# An antibody interface with a nucleotide pyrophosphohydrolase

The target is a nucleotide pyrophosphohydrolase from Flavobacteriales: MDKKKILQLILEERQKQDEKWGEQNHNIYKWLAILGEEVGEVNKAVLEDNYKDVIDELVQIGAVTVAMIESLERNRK

The starting antibody Fv, numbered sequentially along each chain: VH: EVTLKESGPALVKPTQTLTLTCTFSGFDDDTDKVKDGWIRQPPGKALEWLANIDWDDDKFYNPSLKNRLTISKDTSKNQVVLTMTNMDPVDTATYYCARSNVVEGMVWGQGTMVTVSS VL: DIQMTQSPSSLSASVGDRVTITCLASEDIFERLAWYQQKPGKAPKLLIYAADDLGSGVPSRFSGSGSGTDYTLTISSLQPEDFATYYCQQDLKVRLTFGGGTKVEIK

Here is the predicted structure of the unmutated complex.
């Protein structure tokens, strides 16, 4: 899987998030908590030796990171 | 290479419910991130997306038709089913099923013409 | 929704001509664009995906280009079998949208 395809998977997940939950705006502390939860899911998949789940959860981290940046930029003063 | 085939009635009366089934066959084992969906085309008009169901079983619908559409899949039968309620003559169209994976285009079935009339 | 504006709506050209069809998206679609060929009475056939990737079995005279909001399908040397309607389609958003189509007629 090349870099372009990986970035498109992250973008796909990001667009699904918007369709499912709409525009999300949180303060930095809540965003960091959400990101930490996704890191926990990666750790769980690693401990379970589930390589496919590790990749899927890393894509989730990427999508949350994108959403976090978008939210912080929208609310910039 | 995957092959898609639509099945369902060719003629439906107004107010009836349309049920269309897409059956997948052939080689499709190189990706588990597929999106399956339905598109229609009224005679002489452009293509209109209806619904998708993805690999996570997340379902998405054209909002102008959302209250009328239900999509589901049966992985054991390699089938995706569309139900559309309260059919009207304006819904006369060729209905296609399609499959894609992330970033790749769609593979289409050959389509089934559905006529809605008294 | 992402609106896809396709131009021209129709064109006539001679065999051997270079044909260009454009597709404008209402917002950046990050190369999430496909081109389809549809002949009368037939299902659409994939030509180009991801803006510039050639579909399987598609002749090399077809090519795609573009980025951001502006995308182009090019047929480098039009053949008699290329009489069809061509559609662009974005798949960035879950709600897929298609261009209105371009009918290509061979003189």
């Amino acid at each position: 899987m090349d870099k372009k395809k990986i970035l498109q998977l992250i973008l796909e997940e990001r667009q699904k998030q918007d369709e499912k939950w709409g525009e999300q705006n949180h303060n930095i502390y809540k965003w960091l908590a959400i990101l930490g939860e996704e890191v926990g899911e990666v750790n769980k998949a690693v401990l379970e030796d589930n390589y496919k789940d590790v990749i899927d959860e890393l894509v989730q981290i990427g999508a949350v990171t994108v959403a976090m940046i978008e939210s912080l930029e929208r609310n910039r003063k | 290479e995957v092959t898609l085939k639509e099945s369902g009635p060719a003629l439906v009366k107004p107010t009836q419910t349309l049920t269309l089934t897409c059956t997948f066959s052939g080689f499709d084992d190189d990706t588990d991130k597929v999106k399956d969906g339905w598109i229609r085309q009224p005679p002489g008009k452009a293509l209109e997306w209806l619904a998708n169901i993805d690999w996570d079983d997340d379902k998405f619908y054209n909002p102008s038709l959302k209250n009328r559409l239900t999509i589901s899949k049966d992985t054991s039968k390699n089938q995706v089913v569309l139900t559309m309620t309260n059919m009207d003559p304006v819904d006369t169209a060729t209905y296609y099923c399609a499959r894609s994976n992330v970033v790749e285009g769609m593979v289409w079935g050959q389509g089934t013409m559905v006529t809605v009339s008294s | 929704d992402i609106q896809m504006t396709q131009s021209p709506s129709s064109l006539s050209a001679s065999v051997g001509d270079r044909v260009t069809i454009t597709c404008l998206a209402s917002e950046d679609i990050f190369e999430r664009l496909a081109w389809y060929q549809q002949k009368p009475g037939k299902a659409p056939k994939l030509l180009i995906y991801a803006a510039d990737d050639l579909g399987s079995g598609v002749p090399s005279r077809f090519s795609g280009s573009g980025s951001g909001t502006d995308y182009t399908l090019t047929i480098s040397s039009l053949q008699p079998e290329d009489f069809a309607t061509y559609y662009c389609q974005q798949d960035l958003k879950v709600r897929l949208t298609f261009g209105g189509g371009t009918k290509v007629e061979i003189k």

Every structure here is predicted, and every verdict on binding is computed from those structures rather than measured.

## The target helix from Gln8 to Lys20

The first step mutates heavy-chain aspartate 56 to lysine and light-chain arginine 32 to methionine. Asp56 forms a salt bridge with target Lys16 but lies near the like charge of target Glu13. Arg32 hydrogen-bonds to target Gln8 and pairs with target Glu12. Predicted affinity is about that of the parent, meaning the best design so far, so neither mutation is kept. Lys56 only grazes target Gln60, while Met32 rests against Gln8 and Glu12. Relief of repulsion and new packing may offset the lost salt bridges.

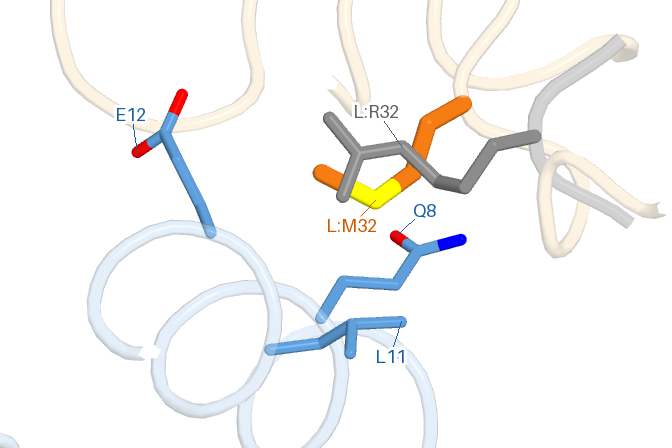
Light-chain arginine 32 (gray) to methionine (orange), with target Gln8, Leu11 and Glu12 in blue. Only one of the repeated predictions is pictured each time, with dashes for its possible hydrogen bonds; the text counts only contacts that most of the models share.

Step two changes heavy-chain aspartate 56 to glutamate, at the same site beside target Glu13 and Lys16. The ranking hardly moves, and the parent stays. The longer acid keeps both the attraction and the repulsion, which probably explains the tie.

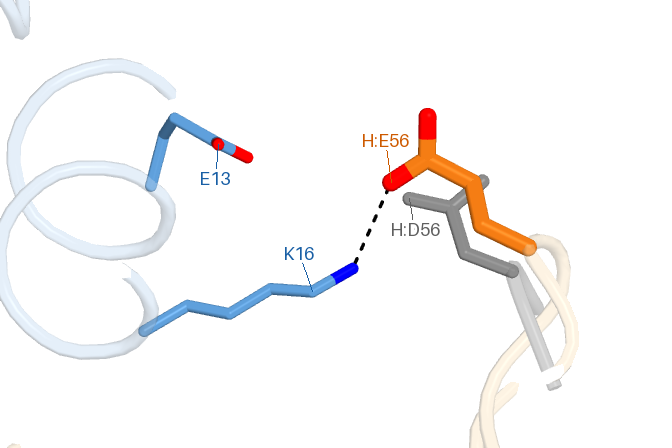
Heavy-chain aspartate 56 to glutamate, with target Glu13 and Lys16.

Step three takes light-chain valine 94 to histidine in CDR-L3, where the valine lies against target Lys16 and Glu19. There is no clear predicted gain or loss, and valine remains. His94 hydrogen-bonds to target Glu12 and Glu19, but light-chain Arg95 loses its salt bridge to Glu19, so the design seems to trade one polar interaction for another.

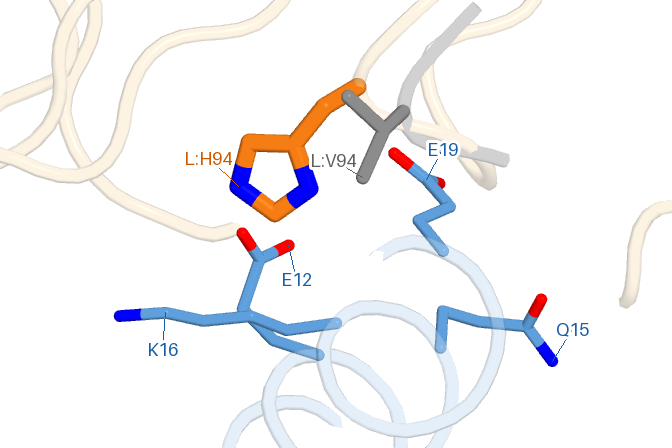
Light-chain valine 94 to histidine, with target Glu12, Gln15, Lys16 and Glu19.

Step four combines light-chain arginine 32 to methionine with light-chain arginine 95 to proline. The arginines pair with target Glu12 and Glu19, respectively. This variant ranks worse and is dropped. The model cannot place it reliably on the target, so its contacts are unknown. Removing both positive charges from beside these acids may be too costly, but neither mutation can be blamed alone.

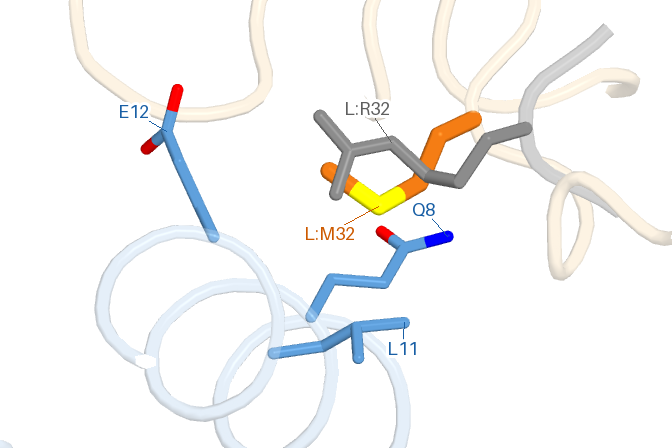
Light-chain arginine 32 to methionine, with target Gln8, Leu11 and Glu12.

Step five turns heavy-chain aspartate 58 to glycine in CDR-H2. The aspartate forms salt bridges with target Lys16 and Lys20. The mutation is expected to hurt, and the parent stands. No dependable bound structure emerges, but glycine plausibly leaves these lysines short of a partner and may also loosen the backbone.

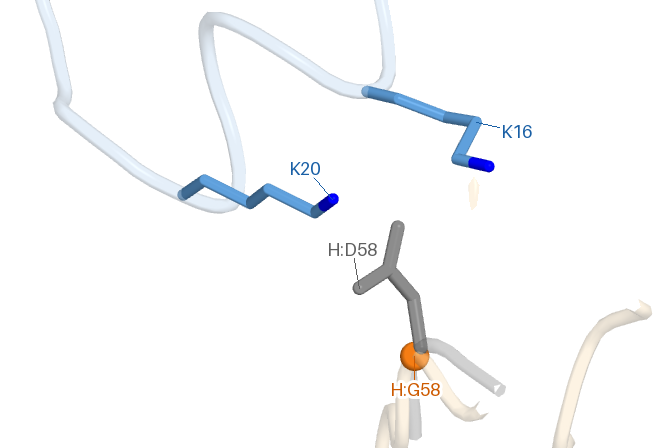
Heavy-chain aspartate 58 to glycine, with target Lys16 and Lys20.

## The heavy-chain loops CDR-H1 and CDR-H2

Step six mutates heavy-chain aspartate 32 to tryptophan and heavy-chain lysine 33 to asparagine. These CDR-H1 residues pair with target Lys52 and Asp56, respectively. The variant ranks level with the parent and is set aside. Trp32 lies against target Met1, Lys52 and Ile55, and Asn33 touches target Leu9, so added packing may roughly repay the lost charge pairs.

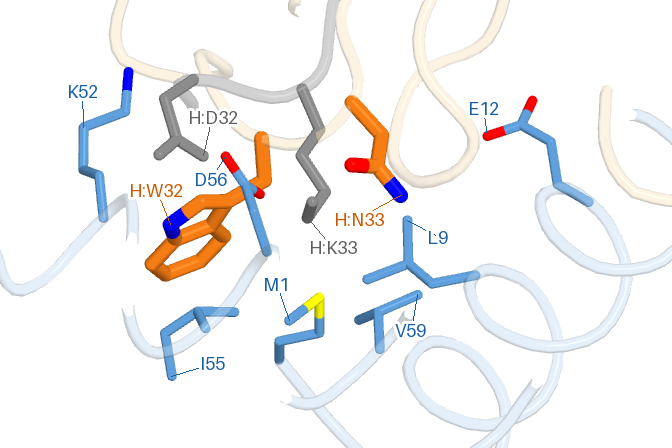
Heavy-chain aspartate 32 to tryptophan and lysine 33 to asparagine, with the old binder laid onto the new pose near target Met1, Leu9, Lys52, Ile55 and Asp56.

Step seven joins heavy-chain lysine 33 to arginine with heavy-chain aspartate 56 to glutamate. In the parent, the lysine pairs with target Asp56 and the aspartate with target Lys16. Predicted affinity is higher, and both mutations pass into the new parent. Arg33 touches target Leu9 and forms salt bridges with target Glu12, Glu13 and Asp56. Glu56 keeps the old contacts and was neutral alone in step two, which points to the arginine. Its broad guanidinium group can probably span this acidic cluster better than lysine's compact amine.

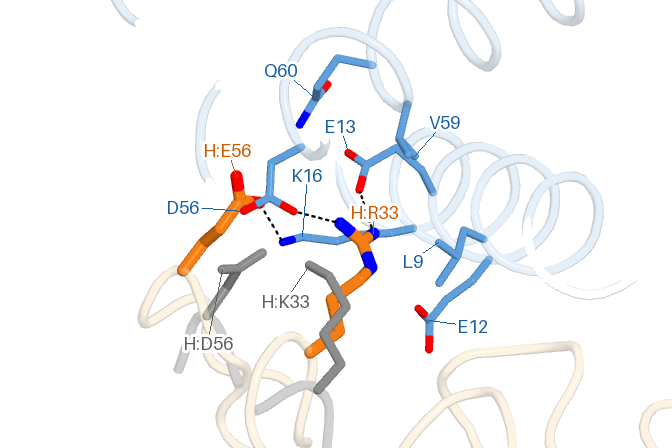
Heavy-chain lysine 33 to arginine and aspartate 56 to glutamate, with target Leu9, Glu12, Glu13, Lys16 and Asp56.

## The third loop of each chain

Step eight changes light-chain arginine 95 to proline. In the current parent, Arg95 has no lasting contact with the target. The result is a large predicted gain, and Pro95 is carried forward. Proline makes no lasting contact either, but packing appears elsewhere: heavy-chain Trp55 with target Lys16, heavy-chain Val103 with target Leu9, and light-chain Arg32 with target Leu11. Proline restricts the backbone and may hold CDR-L3 in a shape that seats the antibody better. The same mutation was part of the loss in step four, where Arg95 still had a salt bridge and Arg32 was also replaced, so its value appears to depend on context.

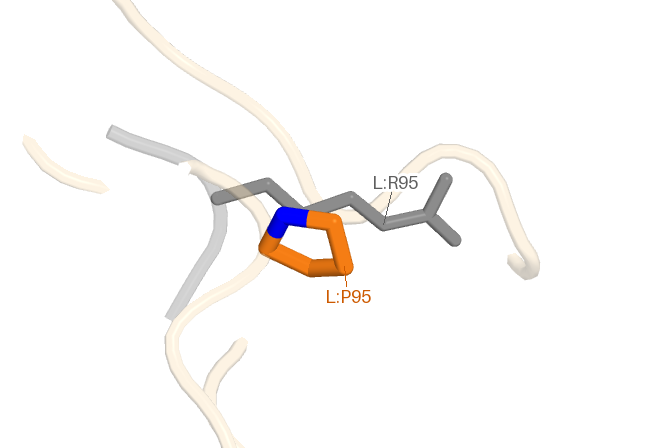
Light-chain arginine 95 to proline, with no target residue near enough to draw.

Step nine takes heavy-chain asparagine 101 to serine, at a CDR-H3 position that does not consistently reach the target. Predicted affinity is essentially unchanged, and asparagine stays. Serine does not engage the target either, which fits the indifference.

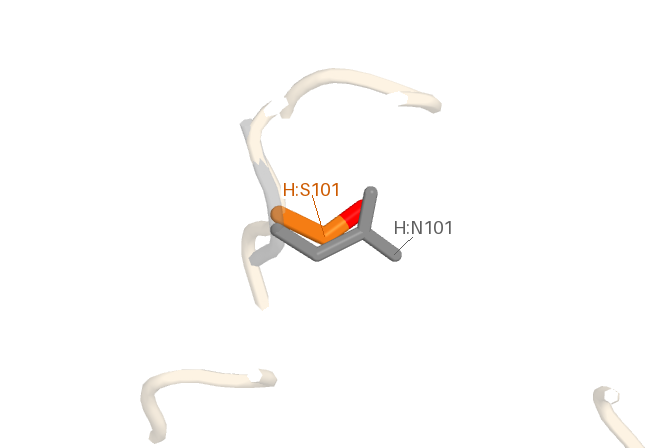
Heavy-chain asparagine 101 to serine, with no target residue in drawing range.

Step ten mutates light-chain lysine 93 to serine, where the lysine leans on target Gln15. By the model, this variant is far less likely to bind, and it is discarded. Ser93 merely brushes target Gln15 and Glu19. Farther away, heavy-chain Arg33 loses target Glu12 and heavy-chain Trp55 loses target Lys16, suggesting a shift across the interface.

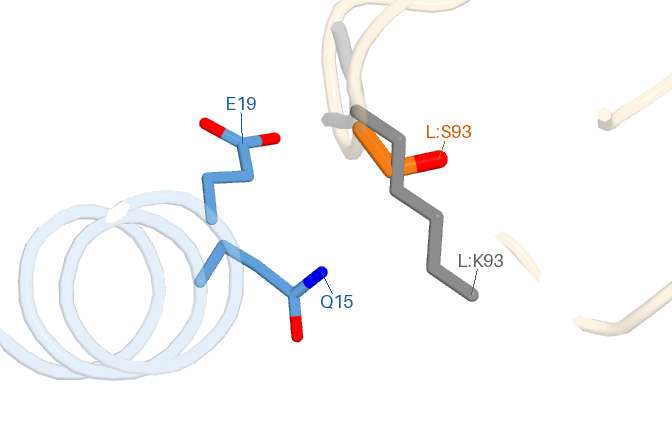
Light-chain lysine 93 to serine, with target Gln15 and Glu19.

## The acidic cluster and the light-chain contacts

Step eleven pairs heavy-chain arginine 33 to leucine with light-chain aspartate 53 to asparagine. Arg33 engages target Glu12, Glu13 and Asp56, while Asp53, in CDR-L2, pairs with target Lys4 and Lys5. The variant ranks far worse, so the parent remains. Its placement is too uncertain to read contacts from. Lost charge complementarity is a likely cause, though each mutation's share is unknown.

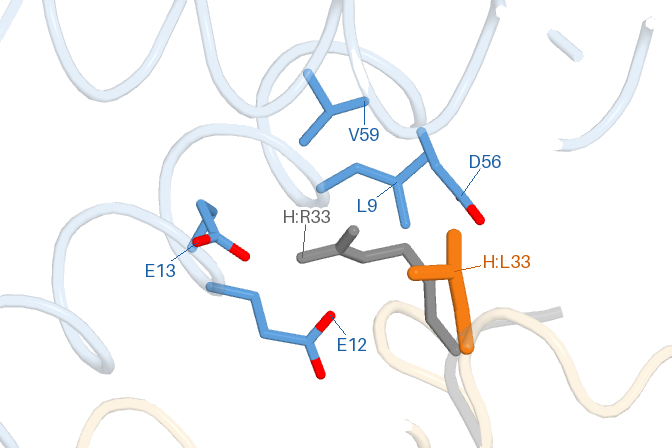
Heavy-chain arginine 33 to leucine, with the variant laid onto the parent's pose near target Leu9, Glu12, Glu13 and Asp56.

Step twelve changes heavy-chain arginine 33 to histidine and light-chain lysine 93 to histidine. The old residues meet the acidic cluster and target Gln15, respectively. Predicted affinity is much lower, and neither mutation is kept. His33 touches target Leu9 and hydrogen-bonds to target Asp56 but forms no salt bridge, while His93 scarcely reaches Gln15. Shorter and mostly uncharged, histidine may be a poor substitute at either site or both.

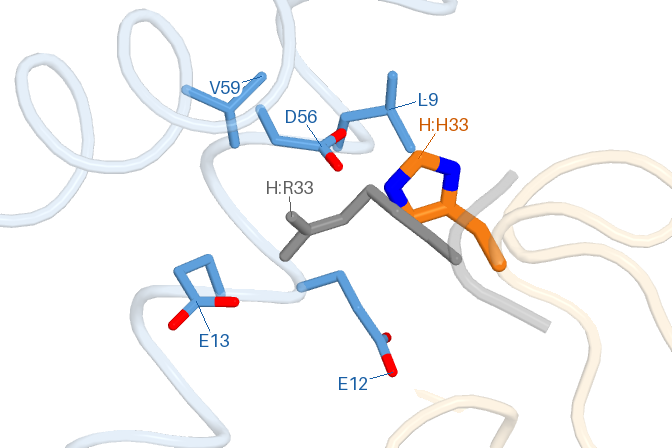
Heavy-chain arginine 33 to histidine, with target Leu9, Glu12, Glu13 and Asp56.

## CDR-L3 beside target Gln15 and Glu19

Step thirteen turns light-chain valine 94 to isoleucine. The valine meets target Glu19 through packing and a backbone hydrogen bond. The two designs rank about equally, and valine is retained. Isoleucine repeats these contacts, so its extra carbon apparently adds little.

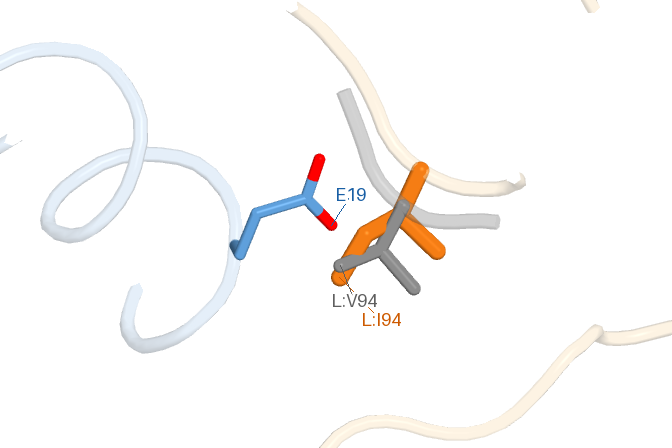
Light-chain valine 94 to isoleucine, with target Glu19.

Step fourteen mutates light-chain lysine 93 to phenylalanine, again replacing a side chain that rests on target Gln15. A predicted loss follows, and lysine stays. Phe93 still touches Gln15, but heavy-chain Trp55 parts from target Lys16 and light-chain Arg32 from target Leu11. The local contact does not explain the result; lysine's charge or its influence on loop shape may matter.

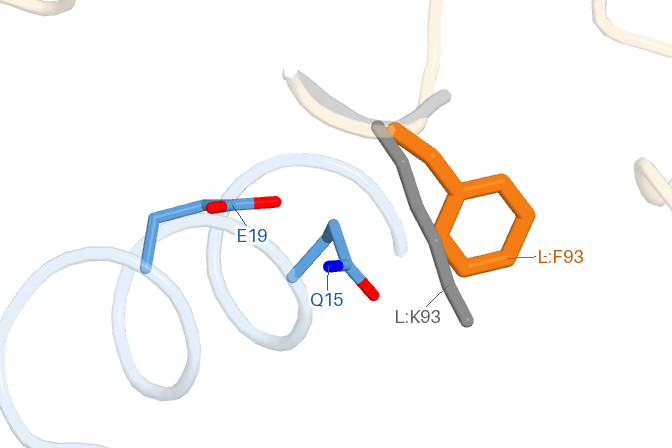
Light-chain lysine 93 to phenylalanine, with target Gln15 and Glu19.

Step fifteen combines heavy-chain methionine 106 to serine with light-chain leucine 92 to tyrosine. Met106, in CDR-H3, has no stable target contact, while Leu92 lies against target Leu11 and Gln15. The pair is expected to help, and both mutations are kept. Tyr92 preserves the packing and adds a hydrogen bond to Gln15, although light-chain Lys93 no longer rests on that residue, nor light-chain Arg32 on target Gln8. Ser106 makes no stable contact. The new hydrogen bond is a plausible reason, but an indirect effect of the serine cannot be excluded.

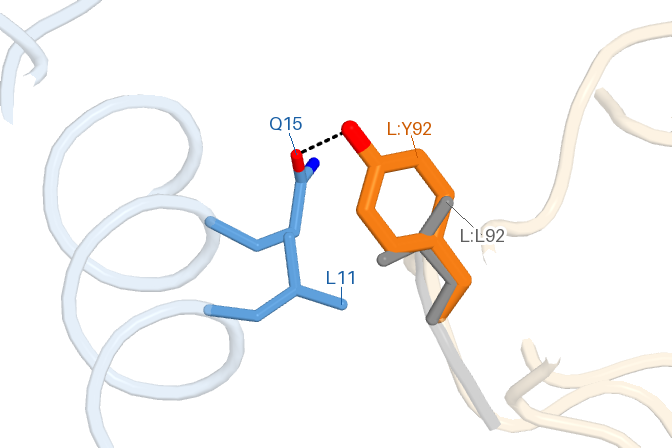
Light-chain leucine 92 to tyrosine, with target Leu11 and Gln15.

## The interface as a whole

The best design carries heavy-chain Arg33, Glu56 and Ser106 with light-chain Tyr92 and Pro95. It ranks far better than the start, and its interface is predicted with confidence.

Its sequence: VH: EVTLKESGPALVKPTQTLTLTCTFSGFDDDTDRVKDGWIRQPPGKALEWLANIDWEDDKFYNPSLKNRLTISKDTSKNQVVLTMTNMDPVDTATYYCARSNVVEGSVWGQGTMVTVSS VL: DIQMTQSPSSLSASVGDRVTITCLASEDIFERLAWYQQKPGKAPKLLIYAADDLGSGVPSRFSGSGSGTDYTLTISSLQPEDFATYYCQQDYKVPLTFGGGTKVEIK

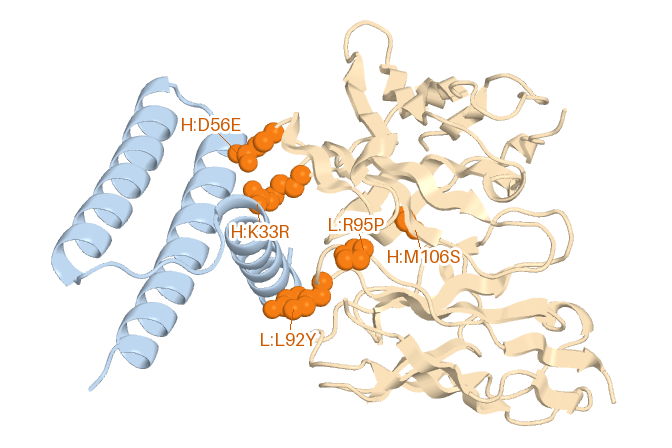
The final complex, with the target pale blue, the binder pale orange and side chains that differ from the start as orange spheres.

The predictions favor a binder that matches the charges on the target's helices. On the heavy chain, that means arginine at 33 facing target Glu12, Glu13 and Asp56, and acids at 54, 56 and 58 around target Lys16, with Asp58 also reaching Lys20. Light-chain Asp52 and Asp53 meet the patch formed by target Lys4 and Lys5. Heavy-chain Trp55, Phe60, Val102 and Val103 supply nonpolar packing, though no step varies them.

In light-chain CDR-L3, the predictions favor lysine at 93, proline at 95 once heavy-chain Arg33 and light-chain Arg32 are present, and tyrosine at 92 against target Leu11 and Gln15, tested only alongside heavy-chain Ser106. Light-chain 94 and heavy-chain 101 tolerate the replacements tried. The predictions disfavor glycine at heavy-chain 58, replacing light-chain Lys93, and combinations that remove salt bridges without supplying other contacts.